The target is an Hsp20/alpha crystallin family protein from Bryobacteraceae bacterium.

Target sequence: MARDREHLPLIYQTLGEPATELAWRPAADIYRTPDGWLLKFELAGVEPEDVSIHVQGCTLTISGVRRDRLADGELRHYSMEISYSRFHRSIQLPSPIDGGSLDVKFHNGILLVRVKNQQEGK

Starting nanobody, numbered sequentially along the chain: QVQLQESGGGLVQPGGSLRLSCAASGTIYIPLVMGWYRQAPGKERELVASITHDDSTDYAESVEGRFTISRDNVKNTLYLQMNSLKPEDTAMYYCRDGRGSSWGQGTQVTVSS

Predicted starting complex, target first:
Amino acid sequence: MARDREHLPLIYQTLGEPATELAWRPAADIYRTPDGWLLKFELAGVEPEDVSIHVQGCTLTISGVRRDRLADGELRHYSMEISYSRFHRSIQLPSPIDGGSLDVKFHNGILLVRVKNQQEGK
Amino acid sequence: QVQLQESGGGLVQPGGSLRLSCAASGTIYIPLVMGWYRQAPGKERELVASITHDDSTDYAESVEGRFTISRDNVKNTLYLQMNSLKPEDTAMYYCRDGRGSSWGQGTQVTVSS
Repeated sequence: MARDREHLPLIYQTLGEPATELAWRPAADIYRTPDGWLLKFELAGVEPEDVSIHVQGCTLTISGVRRDRLADGELRHYSMEISYSRFHRSIQLPSPIDGGSLDVKFHNGILLVRVKNQQEGK
Repeated sequence: QVQLQESGGGLVQPGGSLRLSCAASGTIYIPLVMGWYRQAPGKERELVASITHDDSTDYAESVEGRFTISRDNVKNTLYLQMNSLKPEDTAMYYCRDGRGSSWGQGTQVTVSS
């Protein structure tokens, strides 16, 4: 059983990622629903004021920033693994979603975006 | 690149009503928090009303009971219904997302006295 961090060497990092921070790309689960999609993003420590959702064509993008509210002037970094930076995550879906509706929930650092496809036959 | 545009201001008499609108163009854009702000001449800009993604609302004490914030997620439009207007409500009104983006030009509300 080898779950190795070396499985993702630098050779896999290069394509399509923003160069500005490269540090944080929120994890996402995507579910297919009877009338569309449910997208779930892990945004622990992100405040609602710092989150937005942008939809165009087949693409849903979340963007924002995770701030370190404990980063005052008396703290010195010793071992830092949590990314406190801007984030930007785009999800390409197999069909256009900008003609439907979105319902959004954000609770306990989990962003849920329910996409309902526009009814055919309109 | 989303631009928010305020509209619906004007000149009204005390006790009158106006409905302000704030629309994004070109795409679906849903900030999780949006709000209306106002700035009277010589005063600091103040939050008037806010609404969150789950439609929870909050109001400044000076407007509670008279103003109603709402949004239409299909039209991607934020509204402020202003009833029982008073001369002290005279100000430039702005909508803004919760990230504190640049202020727009706003829409002027003038309540004659």

All structures and outcomes here come from computational prediction, with nothing measured at the bench.

## Trial 1: His53 to Met

Changing the binder's His53, in CDR2, to Met is predicted to weaken binding. Histidine hydrogen-bonds to the backbone of target Val104 and rests against Lys105 and Phe106. Methionine keeps only a nonpolar contact with Val104, and binder Ile30 loses touch with that same valine. A flexible, greasy chain seems a poor substitute for a polar ring beside this target strand.

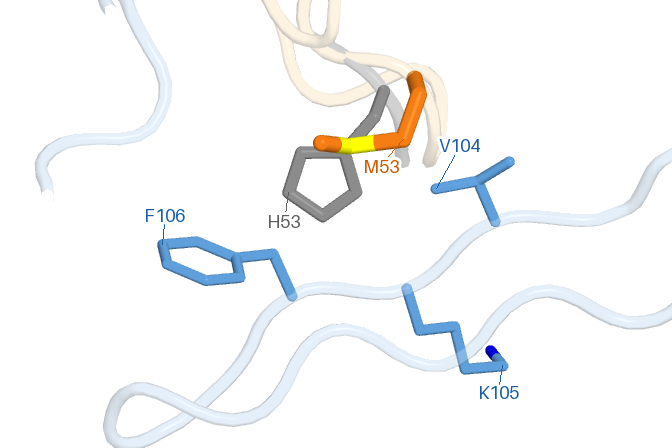
His53 to Met near target Val104, Lys105 and Phe106, with the old side chain gray, the new one orange and target residues blue. The close-ups each come from a single predicted structure, whose polar contacts are dashed; the text goes by what most predictions agree on, which may be fewer bonds.

## Trial 2: Val33 to Ser

Val33 to Ser, in CDR1, is computed to be unfavorable. Valine lies against Pro48 and Glu49 in a target loop, whereas serine reaches only Glu49. The likely cost is the nonpolar contact with the proline ring, which a small hydroxyl side chain does not replace.

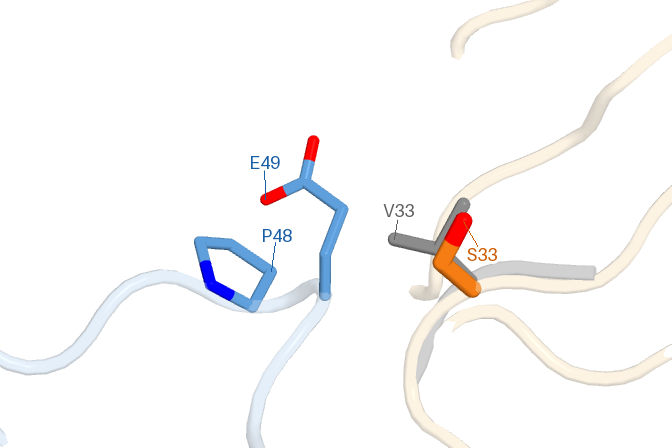
Val33 to Ser beside target Pro48 and Glu49.

## Trial 3: Tyr29 to Phe

With Phe in place of Tyr29 in CDR1, the design is inferior by the score. The ring still meets target Ser52 and now also touches His54, while binder Arg99 loses its contact with target Asp50. The edit removes only a hydroxyl, so that group may be useful on this polar patch, although the parent shows no hydrogen bond from it.

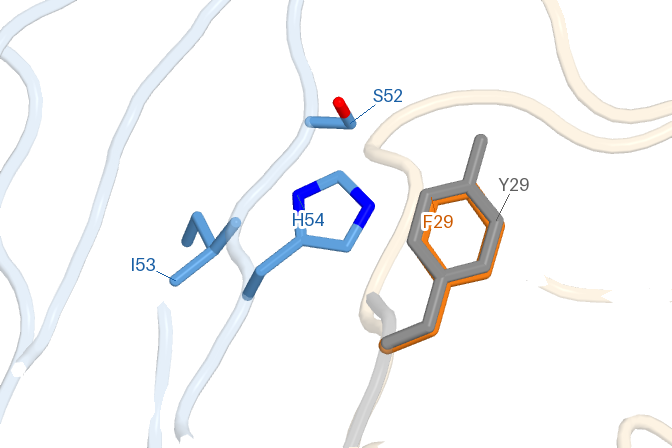
Tyr29 to Phe with target Ser52, Ile53 and His54.

## Trial 4: Tyr29 to Arg

Tyr29 to Arg is predicted to weaken binding sharply. The complex can no longer be modelled with confidence, so there are no new contacts to interpret. Tyrosine lays a flat ring against target Ser52, and since Phe cost less, the aromatic ring probably matters more than the hydroxyl.

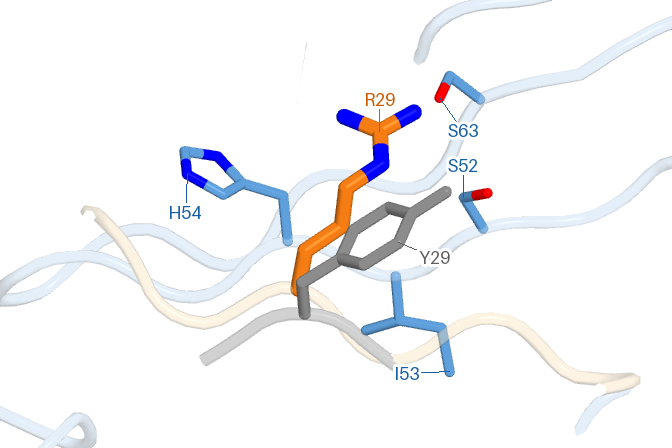
Tyr29 to Arg near target Ser52, Ile53, His54 and Ser63.

## Trial 5: His53 to Leu

Putting Leu at binder position 53 is computed to be highly unfavorable, and the binder's placement becomes uncertain. Like Met, leucine cannot reproduce histidine's hydrogen bond to the backbone of target Val104. Its branched shape may also sit badly against Lys105 and Phe106, but no contacts are available to explain why it fares worse than Met.

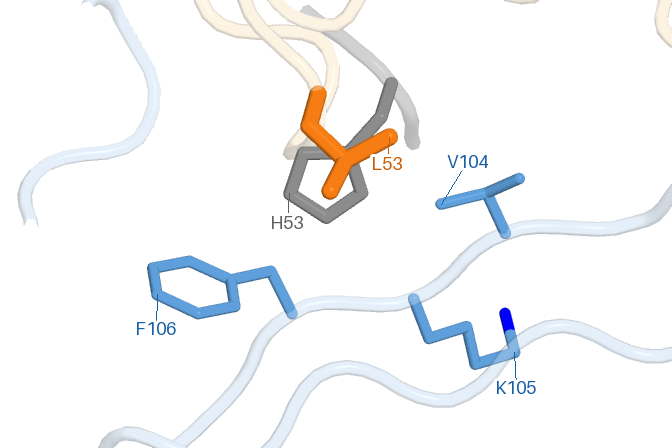
His53 to Leu alongside target Val104, Lys105 and Phe106.

## Trial 6: Val33 to Asn

The Val33 to Asn variant is far inferior by the score, with no dependable model of the complex. Asparagine puts a polar amide where valine offered methyl groups to target Pro48 and Glu49. Together with Ser, this suggests that polar groups are a poor match for this spot.

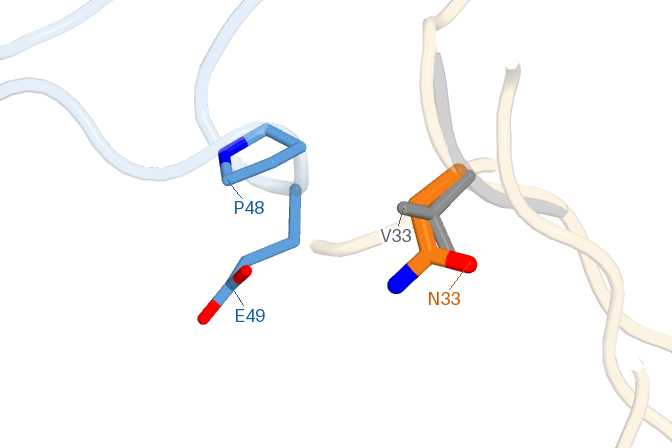
Val33 to Asn next to target Pro48 and Glu49.

## Trial 7: Leu32 to Met

Swapping Leu32 in CDR1 for Met is predicted to weaken binding greatly, and the prediction settles on no trustworthy arrangement. In the parent, leucine fills a hydrophobic pocket lined by target Pro48, Val51, Ile53, Val104, Phe106 and Leu111, while its backbone hydrogen-bonds with that of Val51. Methionine is similarly hydrophobic but longer and unbranched, so the pocket appears to select for shape as well as greasiness.

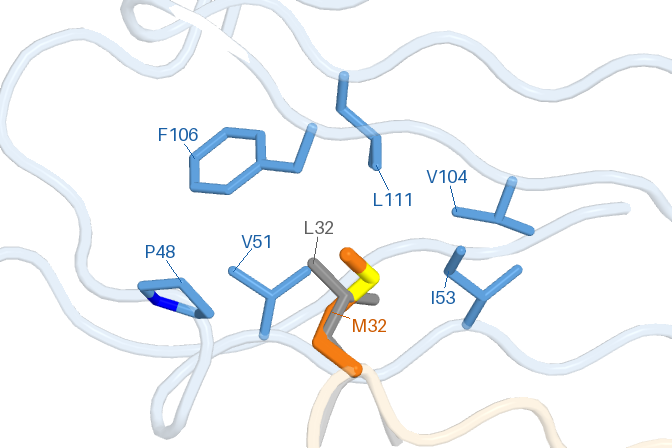
Leu32 to Met among target Pro48, Val51, Ile53, Val104, Phe106 and Leu111.

## Trial 8: Thr27 to Tyr

Thr27 to Tyr, in CDR1, comes out inferior by the score. Threonine only grazes target His54, Val55 and Gln56, and the larger ring makes fuller contact with His54 and Gln56. Elsewhere, however, binder Ile30 loses target Val104 and binder Arg99 loses target Asp50. Accommodating the ring may shift the binder enough to outweigh the local gain.

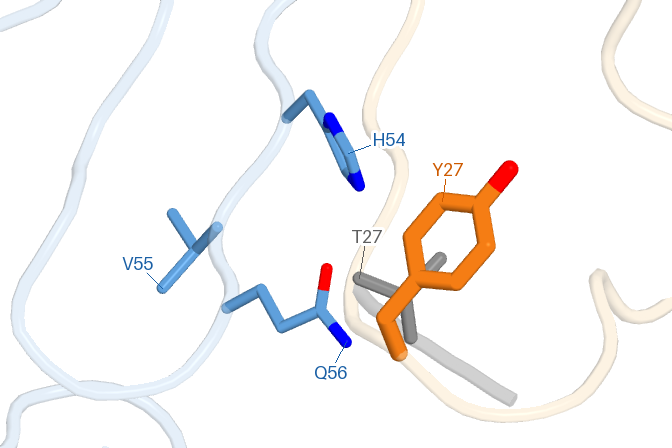
Thr27 to Tyr by target His54, Val55 and Gln56.

## Trial 9: Ile28 to Val

Shortening Ile28 in CDR1 to Val is computed to be unfavorable. Both residues form a backbone hydrogen bond with target Val55 and lean against it, but only isoleucine extends to Asp98 and Leu102. The main-chain pairing survives, so the loss probably comes from the side chain's shorter reach.

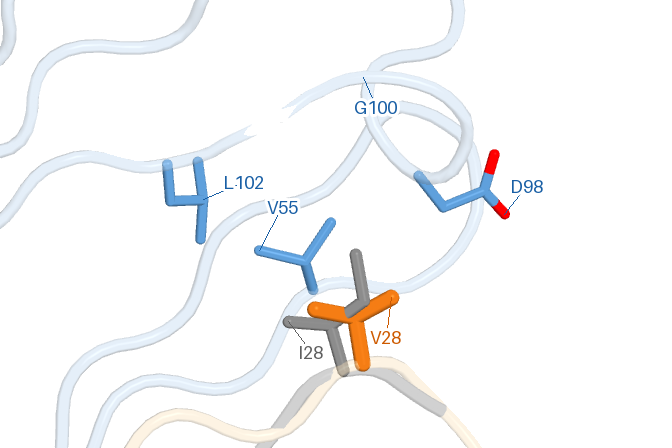
Ile28 to Val with target Val55, Asp98, Gly100 and Leu102.

## Trial 10: Val33 to Ala

Ala in place of Val33 is predicted to weaken binding. As with serine, the contact with target Glu49 remains and the one with Pro48 disappears. Alanine is nonpolar, so polarity cannot be the whole problem here; the side chain apparently also needs enough bulk to meet the proline.

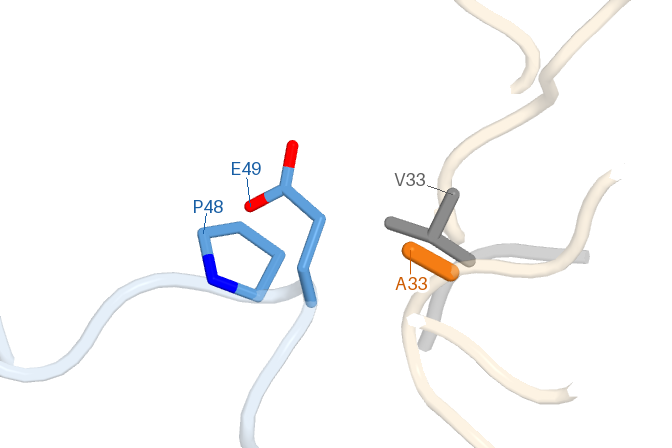
Val33 to Ala beside target Pro48 and Glu49.

## Trial 11: Val33 to Gly

Val33 to Gly is computed to be strongly unfavorable, leaving the docking too uncertain to read. Glycine has no side chain to offer target Pro48 or Glu49. It also frees the backbone right next to binder Leu32, which could unsettle that residue in its pocket.

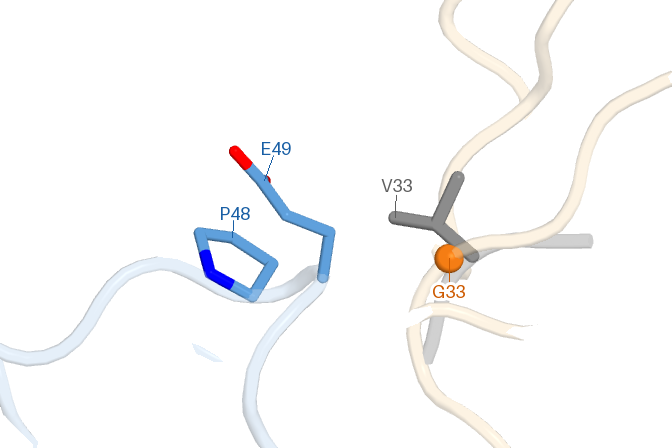
Val33 to Gly near target Pro48 and Glu49.

## Trial 12: Arg99 to Leu

Replacing Arg99 in CDR3 with Leu is predicted to strengthen binding, and this design becomes the parent. Arginine lies against target Glu49 and Asp50, but forms no salt bridge with either in the model. Leucine keeps the backbone hydrogen bond with Glu49 and the contact with Asp50, trading side-chain contact with Glu49 for Gly64. Binder Ile30 loses target Val104, evidently a tolerable loss.

Glycine leaves an open spot on the target's surface that a compact hydrophobic side chain can plausibly cover. Nearby acidic residues do not automatically make a positive charge the better choice.

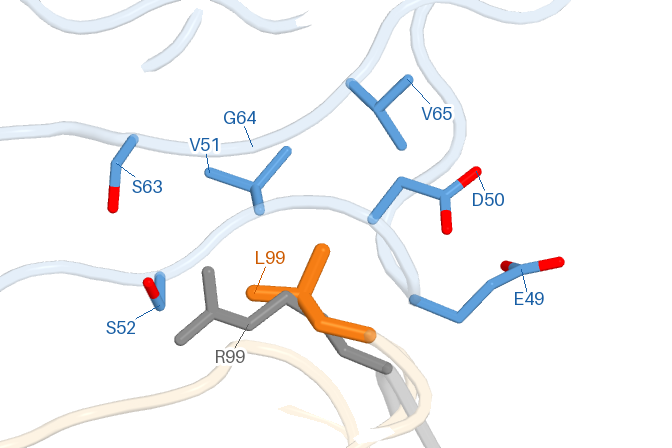
Arg99 to Leu near target Glu49, Asp50, Ser52 and Gly64.

## Trial 13: Pro31 to Asn

Pro31 to Asn, in CDR1, is far inferior by the score to the new parent, and yields no reliable complex. Proline only brushes target Val51 and Ser52, so lost contacts explain little. It does sit between binder Ile30 and Leu32, which both pair with the target's backbone, and an amide side chain here might disturb that pairing.

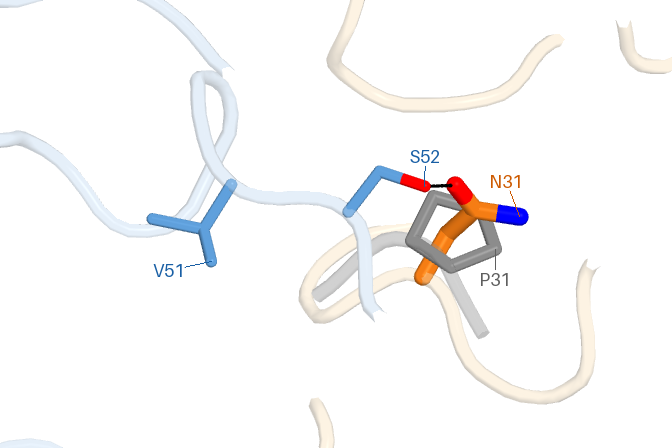
Pro31 to Asn by target Val51 and Ser52.

## Trial 14: His53 to Asn

Changing binder His53 to Asn is computed to be unfavorable. In the current parent, histidine rests against target Lys105 and Phe106 without its earlier hydrogen bond to the Val104 backbone. Asparagine restores that bond, and binder Leu99 picks up target Val51, but the Lys105 and Phe106 contacts vanish. Met lost those too, which suggests that the ring's fit against them counts for more than the hydrogen bond alone.

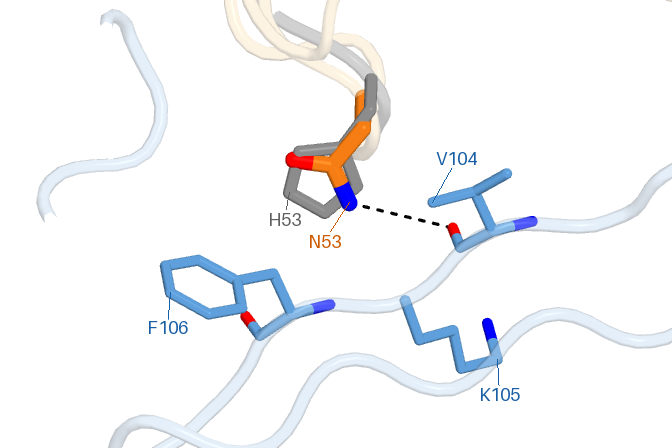
His53 to Asn with target Val104, Lys105 and Phe106.

## Trial 15: Val33 to Ile

Enlarging Val33 to Ile is predicted to weaken binding. Despite its extra carbon, isoleucine touches only target Glu49 and loses Pro48, just as Ser and Ala did. With smaller, larger and polar replacements all falling short, valine's particular size and shape seem to be what lets it meet the proline.

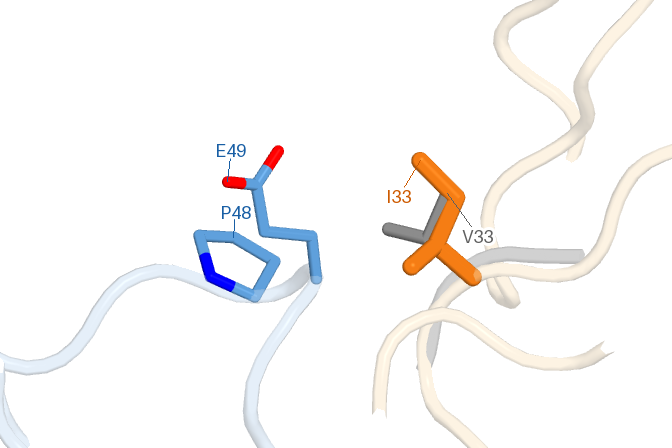
Val33 to Ile next to target Pro48 and Glu49.

## Trial 16: Pro31 to Leu

Leu at binder position 31 is computed to be very unfavorable, and the model cannot place the binder with any certainty. Proline's light contact with target Val51 and Ser52 again offers little explanation. Polar Asn and nonpolar Leu both fare badly, so the trouble may be a side chain projecting into a tight space, or the loss of proline's backbone geometry.

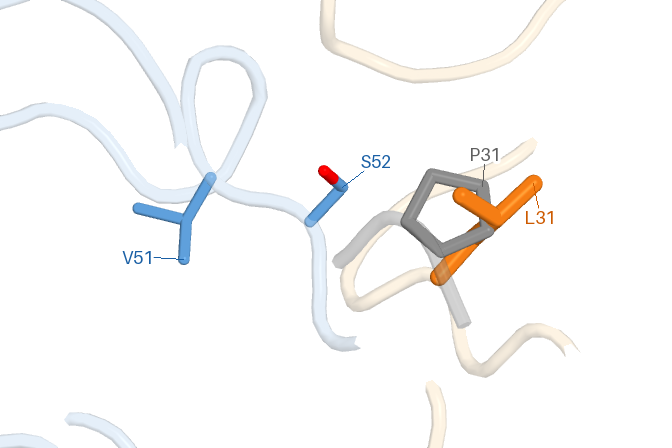
Pro31 to Leu near target Val51 and Ser52.

## Trial 17: Ile28 to Arg

The Ile28 to Arg design is inferior by the score. Arginine keeps the backbone pairing with target Val55, hydrogen-bonds to the backbone of Gly100 and touches Leu102. It gives up isoleucine's side-chain contacts with Val55 and Asp98, and binder Thr27 loses the hydrogen bond it makes to the Val55 backbone in this parent. As with Val, the Asp98 contact goes, and a new polar bond apparently cannot replace isoleucine's close fit.

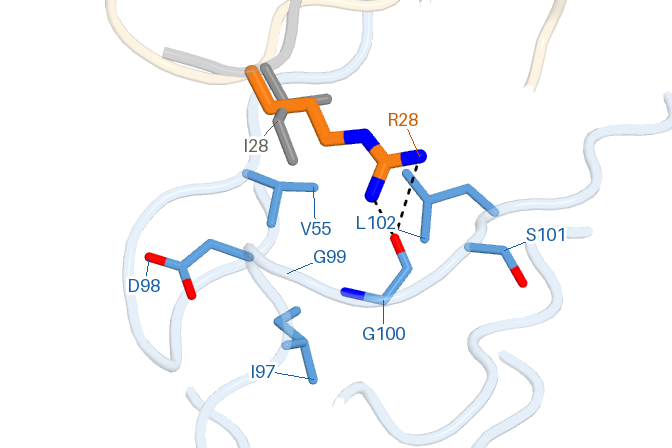
Ile28 to Arg among target Val55, Asp98, Gly100 and Leu102.

## Trial 18: Leu32 to Ile

Leu32 to Ile is predicted to weaken binding severely, with no credible binding geometry emerging. Isoleucine has the same atoms as leucine but branches closer to the backbone. That could spoil its entry into the pocket around target Val51, Ile53 and Phe106, or strain the backbone bond with Val51. Alongside the Met result, it points to a demanding requirement for leucine's shape.

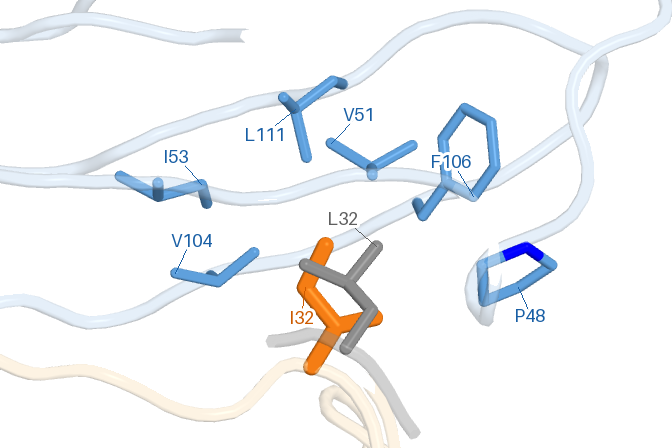
Leu32 to Ile among target Pro48, Val51, Ile53, Val104, Phe106 and Leu111.

## Trial 19: Pro31 to Gly

Pro31 to Gly is computed to be favorable, and the edit is kept. Glycine, like proline, makes only glancing contact with target Val51 and Ser52. The differences appear at binder Thr27, which gains contact with target Gln56 and loses its hydrogen bond to the Val55 backbone.

These contacts do not clearly account for the gain, but proline's rigidity is evidently dispensable. Given the Asn and Leu results, the position probably has little room for a side chain, or prefers a backbone conformation that glycine adopts more easily.

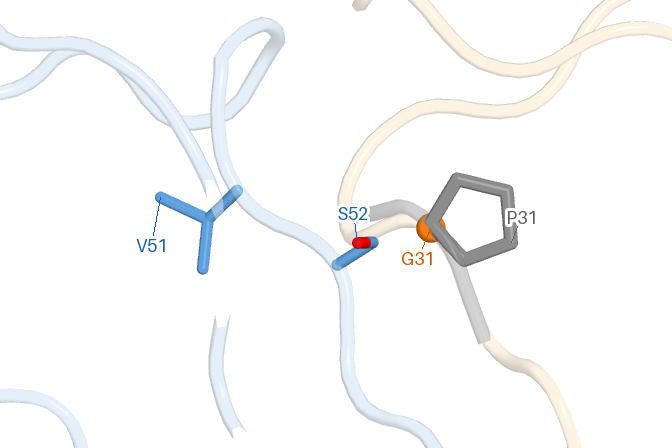
Pro31 to Gly beside target Val51 and Ser52.

## What the target wants from a binder

The best design carries Arg99 to Leu and Pro31 to Gly. It is far superior to the start by the score, though its predicted interface is only moderately confident.

Final sequence: QVQLQESGGGLVQPGGSLRLSCAASGTIYIGLVMGWYRQAPGKERELVASITHDDSTDYAESVEGRFTISRDNVKNTLYLQMNSLKPEDTAMYYCRDGLGSSWGQGTQVTVSS

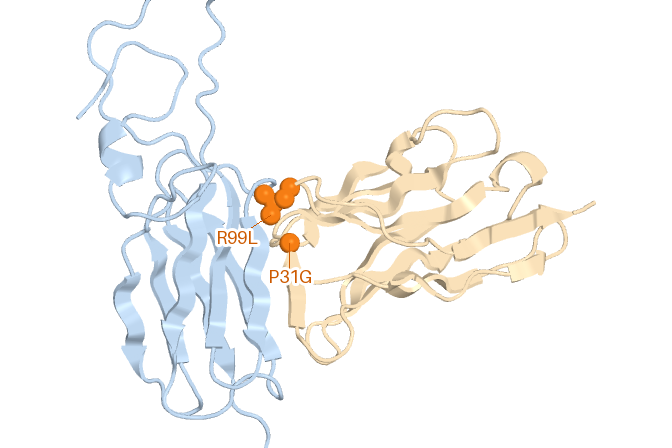
The whole final complex, with the target pale blue, the binder pale orange and the side chains that differ from the start as orange spheres.

The predictions favor a CDR1 that runs along the target's strand, with binder Ile28, Ile30 and Leu32 forming backbone hydrogen bonds to target Val55, Ile53 and Val51, respectively. Leucine is favored at 32 to fill the hydrophobic pocket, and isoleucine at 28 to span target Val55, Asp98 and Leu102. Binder Ile30 also touches Leu102, but was never varied. Between these anchors, the models prefer glycine at 31 and tyrosine at 29, which in the final complex hydrogen-bonds to target Ser52 and lies against His54.

Around that core, they favor a small threonine at 27 near target His54 and Gln56, valine at 33 against target Pro48, and histidine at binder position 53 against target Lys105 and Phe106. At 99, hydrophobic leucine is preferred to arginine, and ends up covering target Asp50, Ser52 and Gly64.

The predictions argue against even conservative swaps at 28, 32 and 33, projecting side chains at 31, a bulky ring at 27, and removing the ring at 29 or 53. An added contact or hydrogen bond is not expected to help when it displaces a close fit that is already there.